A tryptophan on a strand of the target is the most distinctive residue of this site. On one side of it lies a helical face with leucine, alanine and cysteine among charged residues, and on the other a loop leading to an arginine and a leucine. The target is a YciI family protein from Alloalcanivorax, possibly just one domain of it, and the binder is an 88-residue minibinder that meets it with two helices.

Target sequence: MDYICLVYVDENRLASLPRAERDTLLAKTCDYRQALITEQHYQWGQWLPSARLATTLRHRDGGLRLRDGAAVPGDRQLALVVLLRARDLDQALRLAAGLPLVRLGCVEVRPLSEPAPWSRQGDAQGREAFVD

Starting binder: NLEEEMEALEALLKILEKLLDMVEEALREAEAEEEEVPPGSPEGEEIRRIIRRLLIAEFILQDAIMFIYQAMNDVRREMEEERRRRRR

The two are predicted to dock like this:
Amino acid sequence: MDYICLVYVDENRLASLPRAERDTLLAKTCDYRQALITEQHYQWGQWLPSARLATTLRHRDGGLRLRDGAAVPGDRQLALVVLLRARDLDQALRLAAGLPLVRLGCVEVRPLSEPAPWSRQGDAQGREAFVD
Amino acid sequence: NLEEEMEALEALLKILEKLLDMVEEALREAEAEEEEVPPGSPEGEEIRRIIRRLLIAEFILQDAIMFIYQAMNDVRREMEEERRRRRR
């Protein structure tokens, strides 16, 4: 089964690390990615720049509004997205916990084997596209 | 050869790390300067523009360093395979 991992980090904590610790963090991230590839768990991943570079588009008062910054307020911001192949959720959580950046924040893990609620075809004859 | 390739990657990594240090120092200086100017002032807007460019440069350098680490891991694997072929 495929699991998407959304890694959120406190960017202030990341920026305050000594240079040597940030160098180690980058090296450990590369090494852990390689270990996931070797064990056939790694499908895809993307490192994101600072949320300070984000622009948010939002519907408000019947129109579109732009503002600088990330959509979700708070100290922890999305920094890395990883797609993992795992046996089950327990394995996916164990693999996600090994991502080095998680120490500076948290990781959200979601299965991708279930269709999105808004995409389901809802008739009674069992148009059960991807759900048993 | 693989030893020469590894030495070149290590040298490039050191250069990128020095550049990253310079960008991070410039970021710290710009952020300190931003705190000293009135919010919304023209000087503040100029500083924020500089900070955005430095954040982009920081990300590009971090991404390049990650690429170099991956290349070094690839060379190490190839060196181990060559060593394994020579043993019998």

All structures and binding changes here were predicted by a computational model, and none was measured. Each mutant was built on and compared with the best design so far, called the template. Edits always refer to binder residues.

## Mutant 1: Ile51Val/Ile65Val/Tyr69Arg

All three edits fell on the binder's second helix. Ile51 and Ile65 only grazed the target's Arg52 and Leu26, respectively, while Tyr69 lay against its Leu26, Ala27 and Cys30. The mutant ranked far lower, with no reliable pose. A charged arginine probably suited that nonpolar patch poorly, though the two shortened side chains may have contributed.

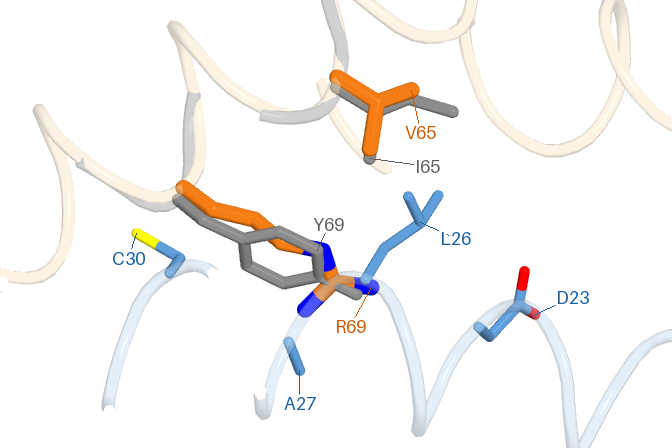
Tyr69Arg and Ile65Val laid onto the template's pose near the target's Leu26, Ala27 and Cys30, with old side chains gray, new ones orange and target residues blue. Only one of the repeated predictions is pictured each time, with dashes for its possible hydrogen bonds; a bond that most other predictions lack is treated as absent in the text.

## Mutant 2: Asp21Pro/Met66Ser/Arg77Gln

Asp21, on the first helix, formed a salt bridge with the target's Arg19. On the second, Met66 covered the target's Leu26, Thr29 and Cys30, and Arg77 hydrogen bonded to its Gln34. This combination ranked much lower and could not be placed with confidence. Proline can disrupt a helix and serine offers little nonpolar surface, so either was a plausible cause.

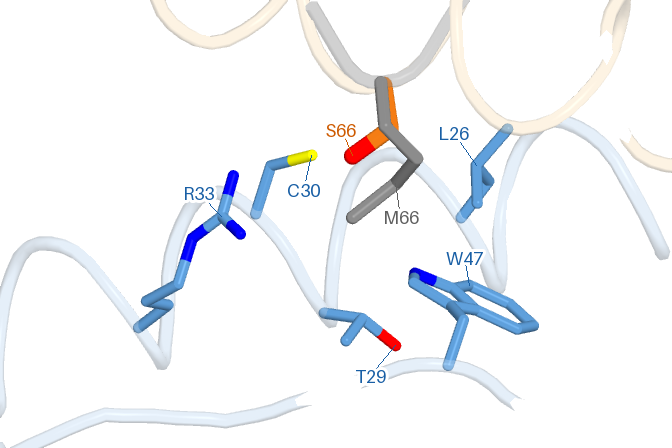
Met66Ser beside the target's Leu26, Thr29 and Cys30.

## Mutant 3: Glu31Trp/Met66Trp/Tyr69Leu

Glu31, on the first helix, paired with the target's Arg52, while Met66 and Tyr69 shared its Leu26 and Cys30. The ranking stayed about level, so the template was retained. Trp66 extended to the target's Arg33, but Trp31 only brushed its Arg52, Leu69 missed its Ala27, and the binder's Gln70 lost a hydrogen bond to its Gln34. Gains and losses may have cancelled.

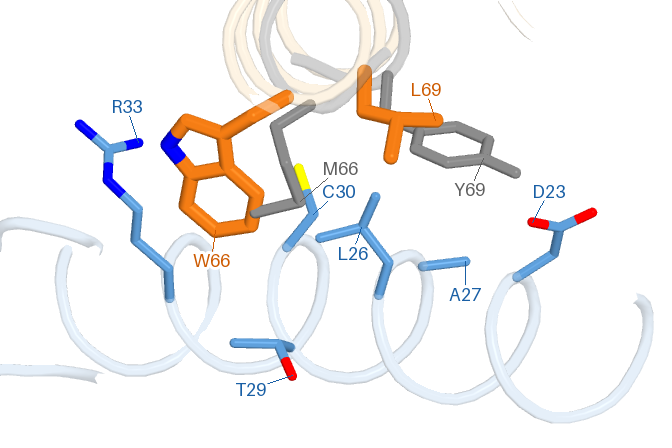
Met66Trp and Tyr69Leu near the target's Leu26, Cys30 and Arg33.

## Mutant 4: Glu24Lys/Met66Leu/Tyr69Ile

Glu24, on the first helix, made a salt bridge with the target's Arg22, and the other two residues covered the patch around its Leu26. The mutant ranked lower, and its pose was uncertain. Lysine facing arginine would replace attraction with repulsion, and the branched replacements may have fitted the patch less well.

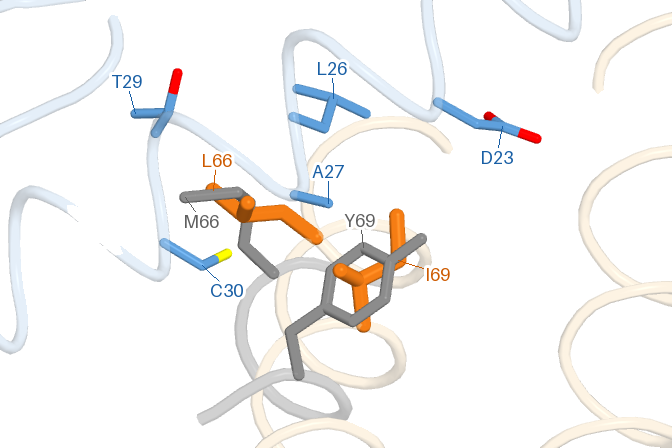
Tyr69Ile and Met66Leu by the target's Leu26, Ala27 and Cys30.

## Mutant 5: Asn1Gly/Leu61Val

Neither Asn1, at the binder's terminus, nor Leu61, on its second helix, had a steady target contact. The ranking was essentially unchanged, and the edits were not kept. Both new residues also stayed clear of the target. The binder's Leu20 and Glu24 picked up contacts with the target's Arg19, without evident benefit.

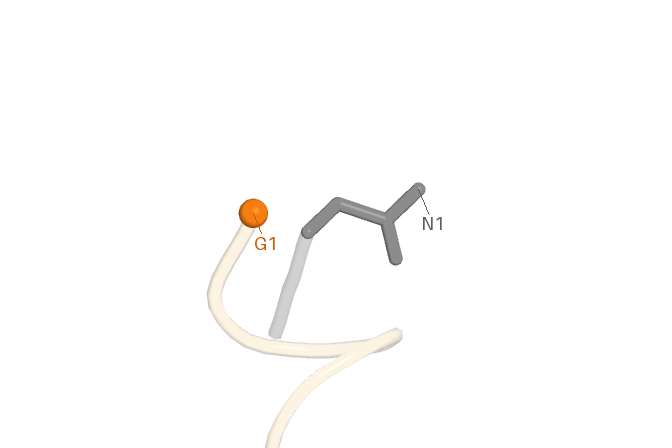
Asn1Gly, with no target residue close enough to be drawn.

## Mutant 6: Phe59Ile

Phe59, midway along the second helix, rested on the target's Trp47, Leu48 and Pro49. This single edit ranked far lower and left no trustworthy pose. Isoleucine is hydrophobic too, so that property alone was not enough. The likely requirement was a broad, flat ring, a common partner for tryptophan and proline.

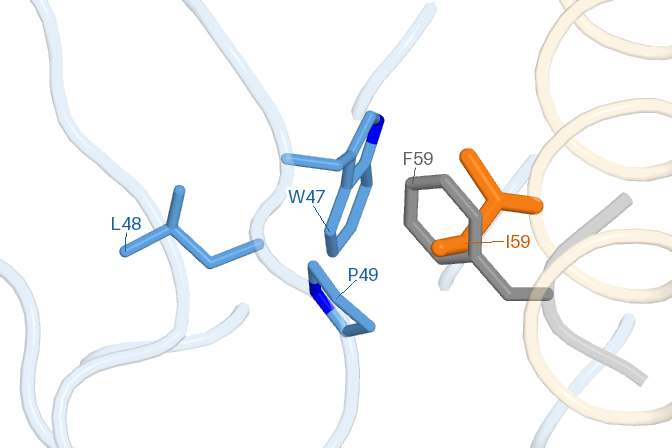
Phe59Ile against the target's Trp47, Leu48 and Pro49.

## Mutant 7: Glu31Asp/Phe59Leu/Tyr69His

Glu31 supplied the salt bridge to the target's Arg52, Phe59 sat by its Trp47, and Tyr69 covered its Ala27 and Cys30. Together the edits ranked much lower, and the model could not settle on a binding position. Given Phe59Ile, losing that ring was the leading suspect, although the smaller, more polar His69 could also have mattered.

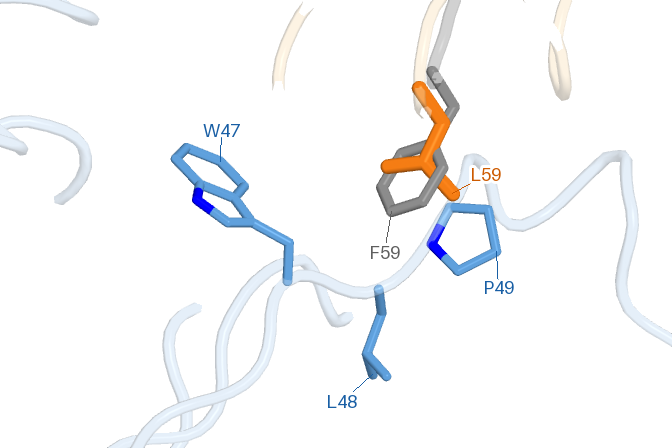
Phe59Leu next to the target's Trp47, Leu48 and Pro49.

## Mutant 8: Leu55Gln/Glu58Tyr/Asn73Asp

Along the second helix, Leu55 leaned on the target's Arg52 and Leu53, Glu58 had no steady partner, and Asn73 hydrogen bonded to the target's Asp31. The result ranked far below the template, without a dependable pose. Glutamine made a nonpolar contact polar, and Asp73 would face another negative charge. Either could have hurt, and the effect of Tyr58 could not be separated.

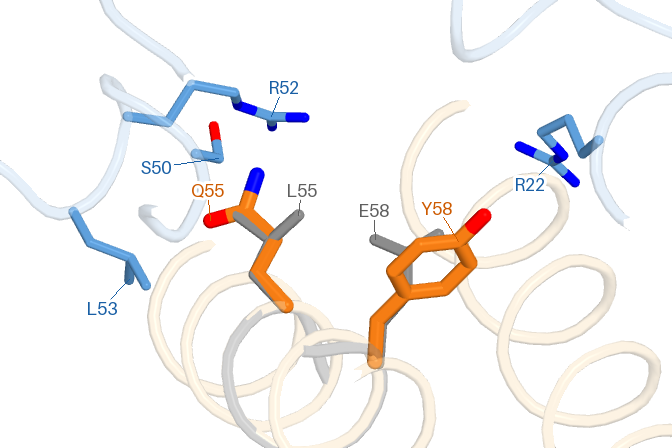
Leu55Gln and Glu58Tyr laid onto the template's pose near the target's Ser50, Arg52 and Leu53.

## Mutant 9: Glu24Gln/Leu55Lys/Phe59Glu

Glu24 paired with the target's Arg22, while Leu55 and Phe59 covered the stretch from its Trp47 to its Leu53. This mutant ranked far lower, with no convincing placement. It put two charges where nonpolar side chains had packed and neutralized one half of a salt bridge, all plausibly costly.

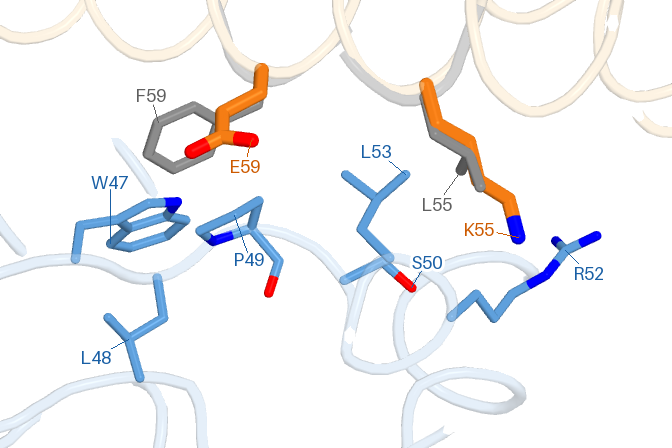
Phe59Glu and Leu55Lys laid onto the template's pose by the target's Trp47, Pro49, Arg52 and Leu53.

## Mutant 10: Gln70Ile

Gln70, on the second helix, hydrogen bonded to the target's Arg33 and Gln34. The mutant ranked about even with the template and was not carried forward. Ile70 packed against the target's Arg33 instead, and the binder's Leu20 gained contact with its Arg19. The new packing apparently just made up for the hydrogen bonds.

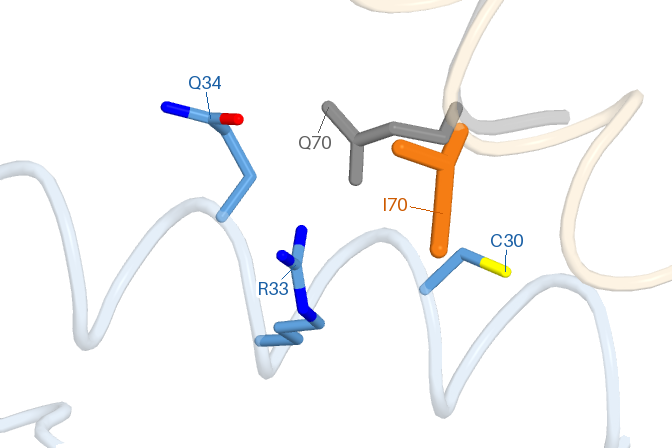
Gln70Ile near the target's Cys30, Arg33 and Gln34.

## Mutant 11: Glu31Asp/Arg52Lys

The binder's Glu31 bridged to the target's Arg52, and the binder's own Arg52, on the second helix, lay against the target's Leu53. The pair ranked higher and became the template.

Asp31 preserved the salt bridge, while Lys52 kept the packing and added a bridge to the target's Asp68. On the first helix, Glu17 now touched the target's Asp23, and Leu20 and Asp21 engaged its Arg22. The added charge pair may explain the gain, but neither edit was tested alone.

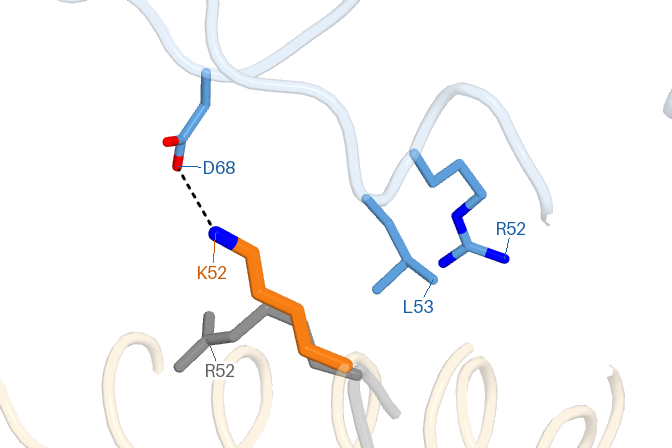
Arg52Lys with the target's Arg52, Leu53 and Asp68.

## Mutant 12: Phe59Leu/Arg77Lys

Phe59 still sat on the target's Trp47, Leu48 and Pro49, whereas Arg77 only skimmed its Gln34 in this template. The edits ranked far lower, and no pose was reliable. Since the other edit was conservative and peripheral, the missing aromatic ring was again the likelier cause.

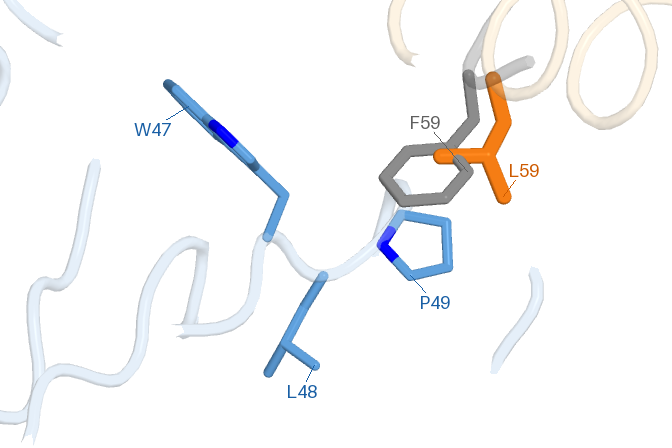
Phe59Leu facing the target's Trp47, Leu48 and Pro49.

## Mutant 13: Glu17Gly/Gln62His/Met66Trp

Glu17, on the first helix, pressed against the target's like-charged Asp23. On the second, Gln62 hardly reached the target's Trp47, and Met66 covered its Leu26, Thr29 and Cys30. This set ranked higher, and all three edits entered the template.

Gly17 made a backbone hydrogen bond to the target's Arg19, His62 packed on its Leu26 and Trp47, and Trp66 added its Arg33 and Trp47 to the methionine's contacts. The binder's Leu20 shifted from the target's Arg22 to its Arg19, Asp21 lost its bridge to Arg22, and Gln70 gained packing on the target's Cys30. Less repulsion and fuller coverage probably both helped. No single edit could be credited, especially as Trp66 had brought no net gain in mutant 3.

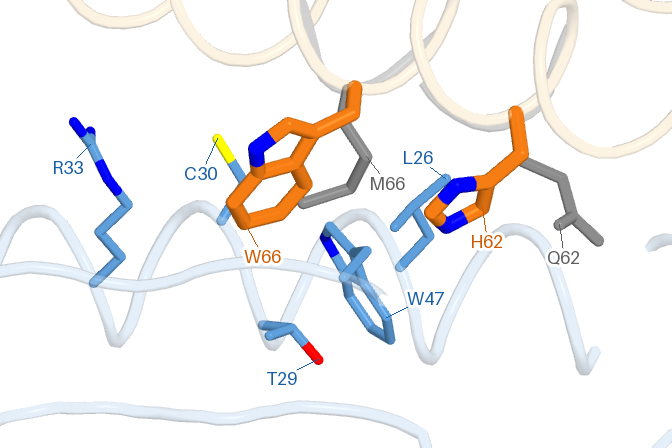
Met66Trp and Gln62His by the target's Leu26, Cys30, Arg33 and Trp47.

## Mutant 14: Asp31Glu/Leu55Val

The binder's Asp31 paired with the target's Arg52, and Leu55 touched both that arginine and the target's Leu53. The mutant ranked below the template. The restored Glu31 still made the salt bridge, but Val55 reached only Leu53. Valine was probably too short, though the reversal at position 31 may have had its own cost.

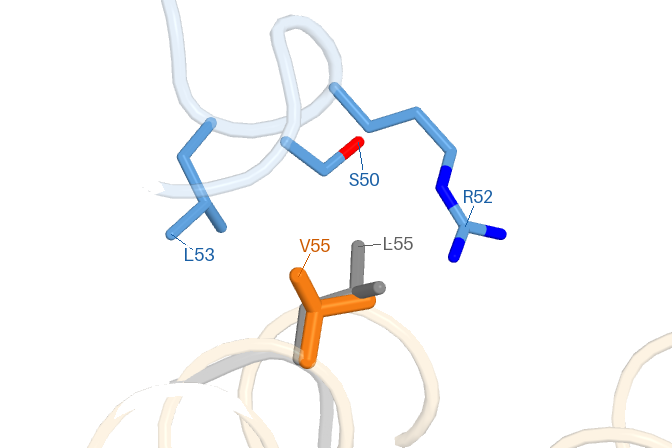
Leu55Val near the target's Ser50, Arg52 and Leu53.

## Mutant 15: Asn73Lys/Asp74Thr

Late in the second helix, Asn73 lightly touched the target's Cys30, Asp31 and Gln34, and Asp74 grazed its Gln34. These edits ranked lower. Lys73 formed a salt bridge with the target's Asp31, while Thr74 had no steady contact. The contacts did not explain the drop, and an extra charge pair evidently did not guarantee a better ranking.

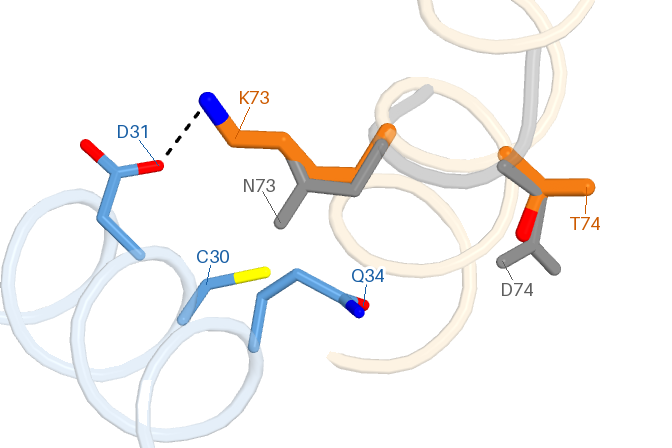
Asn73Lys and Asp74Thr beside the target's Cys30, Asp31 and Gln34.

## Mutant 16: Leu20Pro/His62Lys

Leu20 rested on the target's Arg19, and His62 on its Leu26 and Trp47. The ranking came out lower. Neither replacement held a steady contact. The binder's Glu24 lost its bridge to the target's Arg22, which Asp21 took over, and Ile65 came off the target's Leu26. Proline may have distorted the first helix, and lysine probably could not replace the ring's packing.

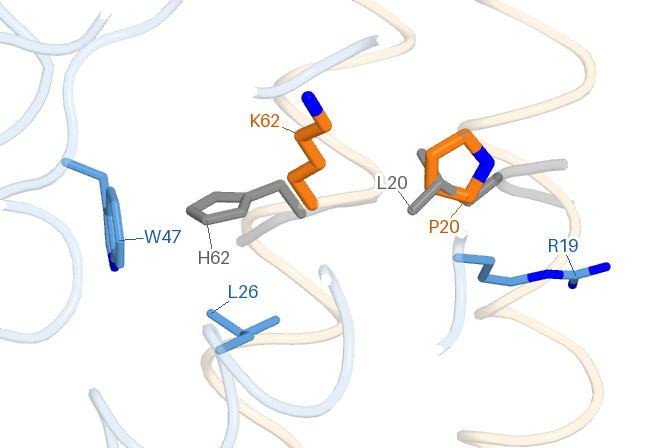
His62Lys and Leu20Pro near the target's Arg19, Leu26 and Trp47.

## Mutant 17: Gln70Ile

In this template, Gln70 packed on the target's Cys30 and Arg33 and hydrogen bonded to the latter. The edit ranked higher and was kept. Ile70 gave up the hydrogen bond but retained both packing contacts. The same edit had been neutral in mutant 10, so context mattered. Perhaps Trp66, one helical turn away, had made the surroundings better suited to a nonpolar side chain.

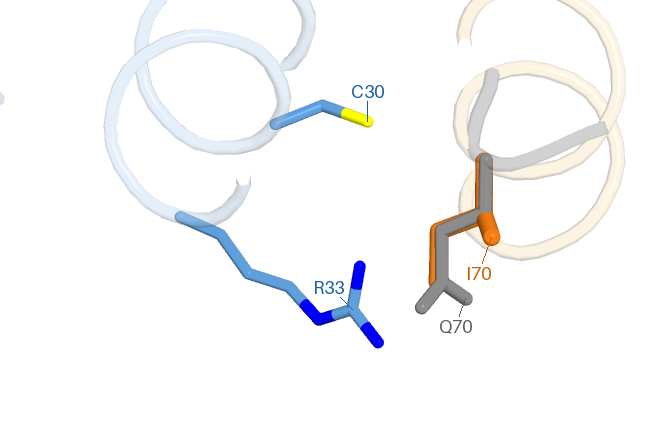
Gln70Ile against the target's Cys30 and Arg33.

## What the predictions favored

Mutant 17 was the best design overall, ranking far higher than the start with a confidently predicted interface. It carried Glu17Gly/Glu31Asp/Arg52Lys/Gln62His/Met66Trp/Gln70Ile.

Final binder: NLEEEMEALEALLKILGKLLDMVEEALREADAEEEEVPPGSPEGEEIRRIIKRLLIAEFILHDAIWFIYIAMNDVRREMEEERRRRRR

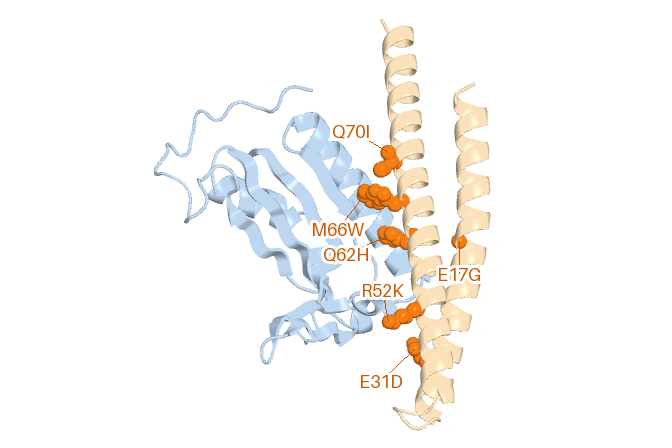
The final complex, with the target pale blue, the binder pale orange and side chains that differ from the start as orange spheres.

The predictions favored a largely nonpolar stripe along the binder's second helix. The clearest requirement was Phe59 on the target's Trp47, Leu48 and Pro49, since every replacement tried ranked far lower. Beside it, the best design had rings at binder positions 62, 66 and 69 and isoleucine at 70, covering the target's Trp47 and its helix from Leu26 to Arg33. Leu55 and Ile56 covered the target's Leu53.

Around that stripe, the model favored complementary charges: binder acids at 21, 24 and 31 for the target's Arg19, Arg22 and Arg52, and lysine at 52 for its Asp68. The binder's Asn73 and Arg77 supplied hydrogen bonds at the far end.

Above all, the predictions argued against losing the ring at binder position 59. With less certainty, because those edits came in groups, they also disfavored short or charged side chains in the stripe, prolines in the first helix, and like charges facing each other across the interface.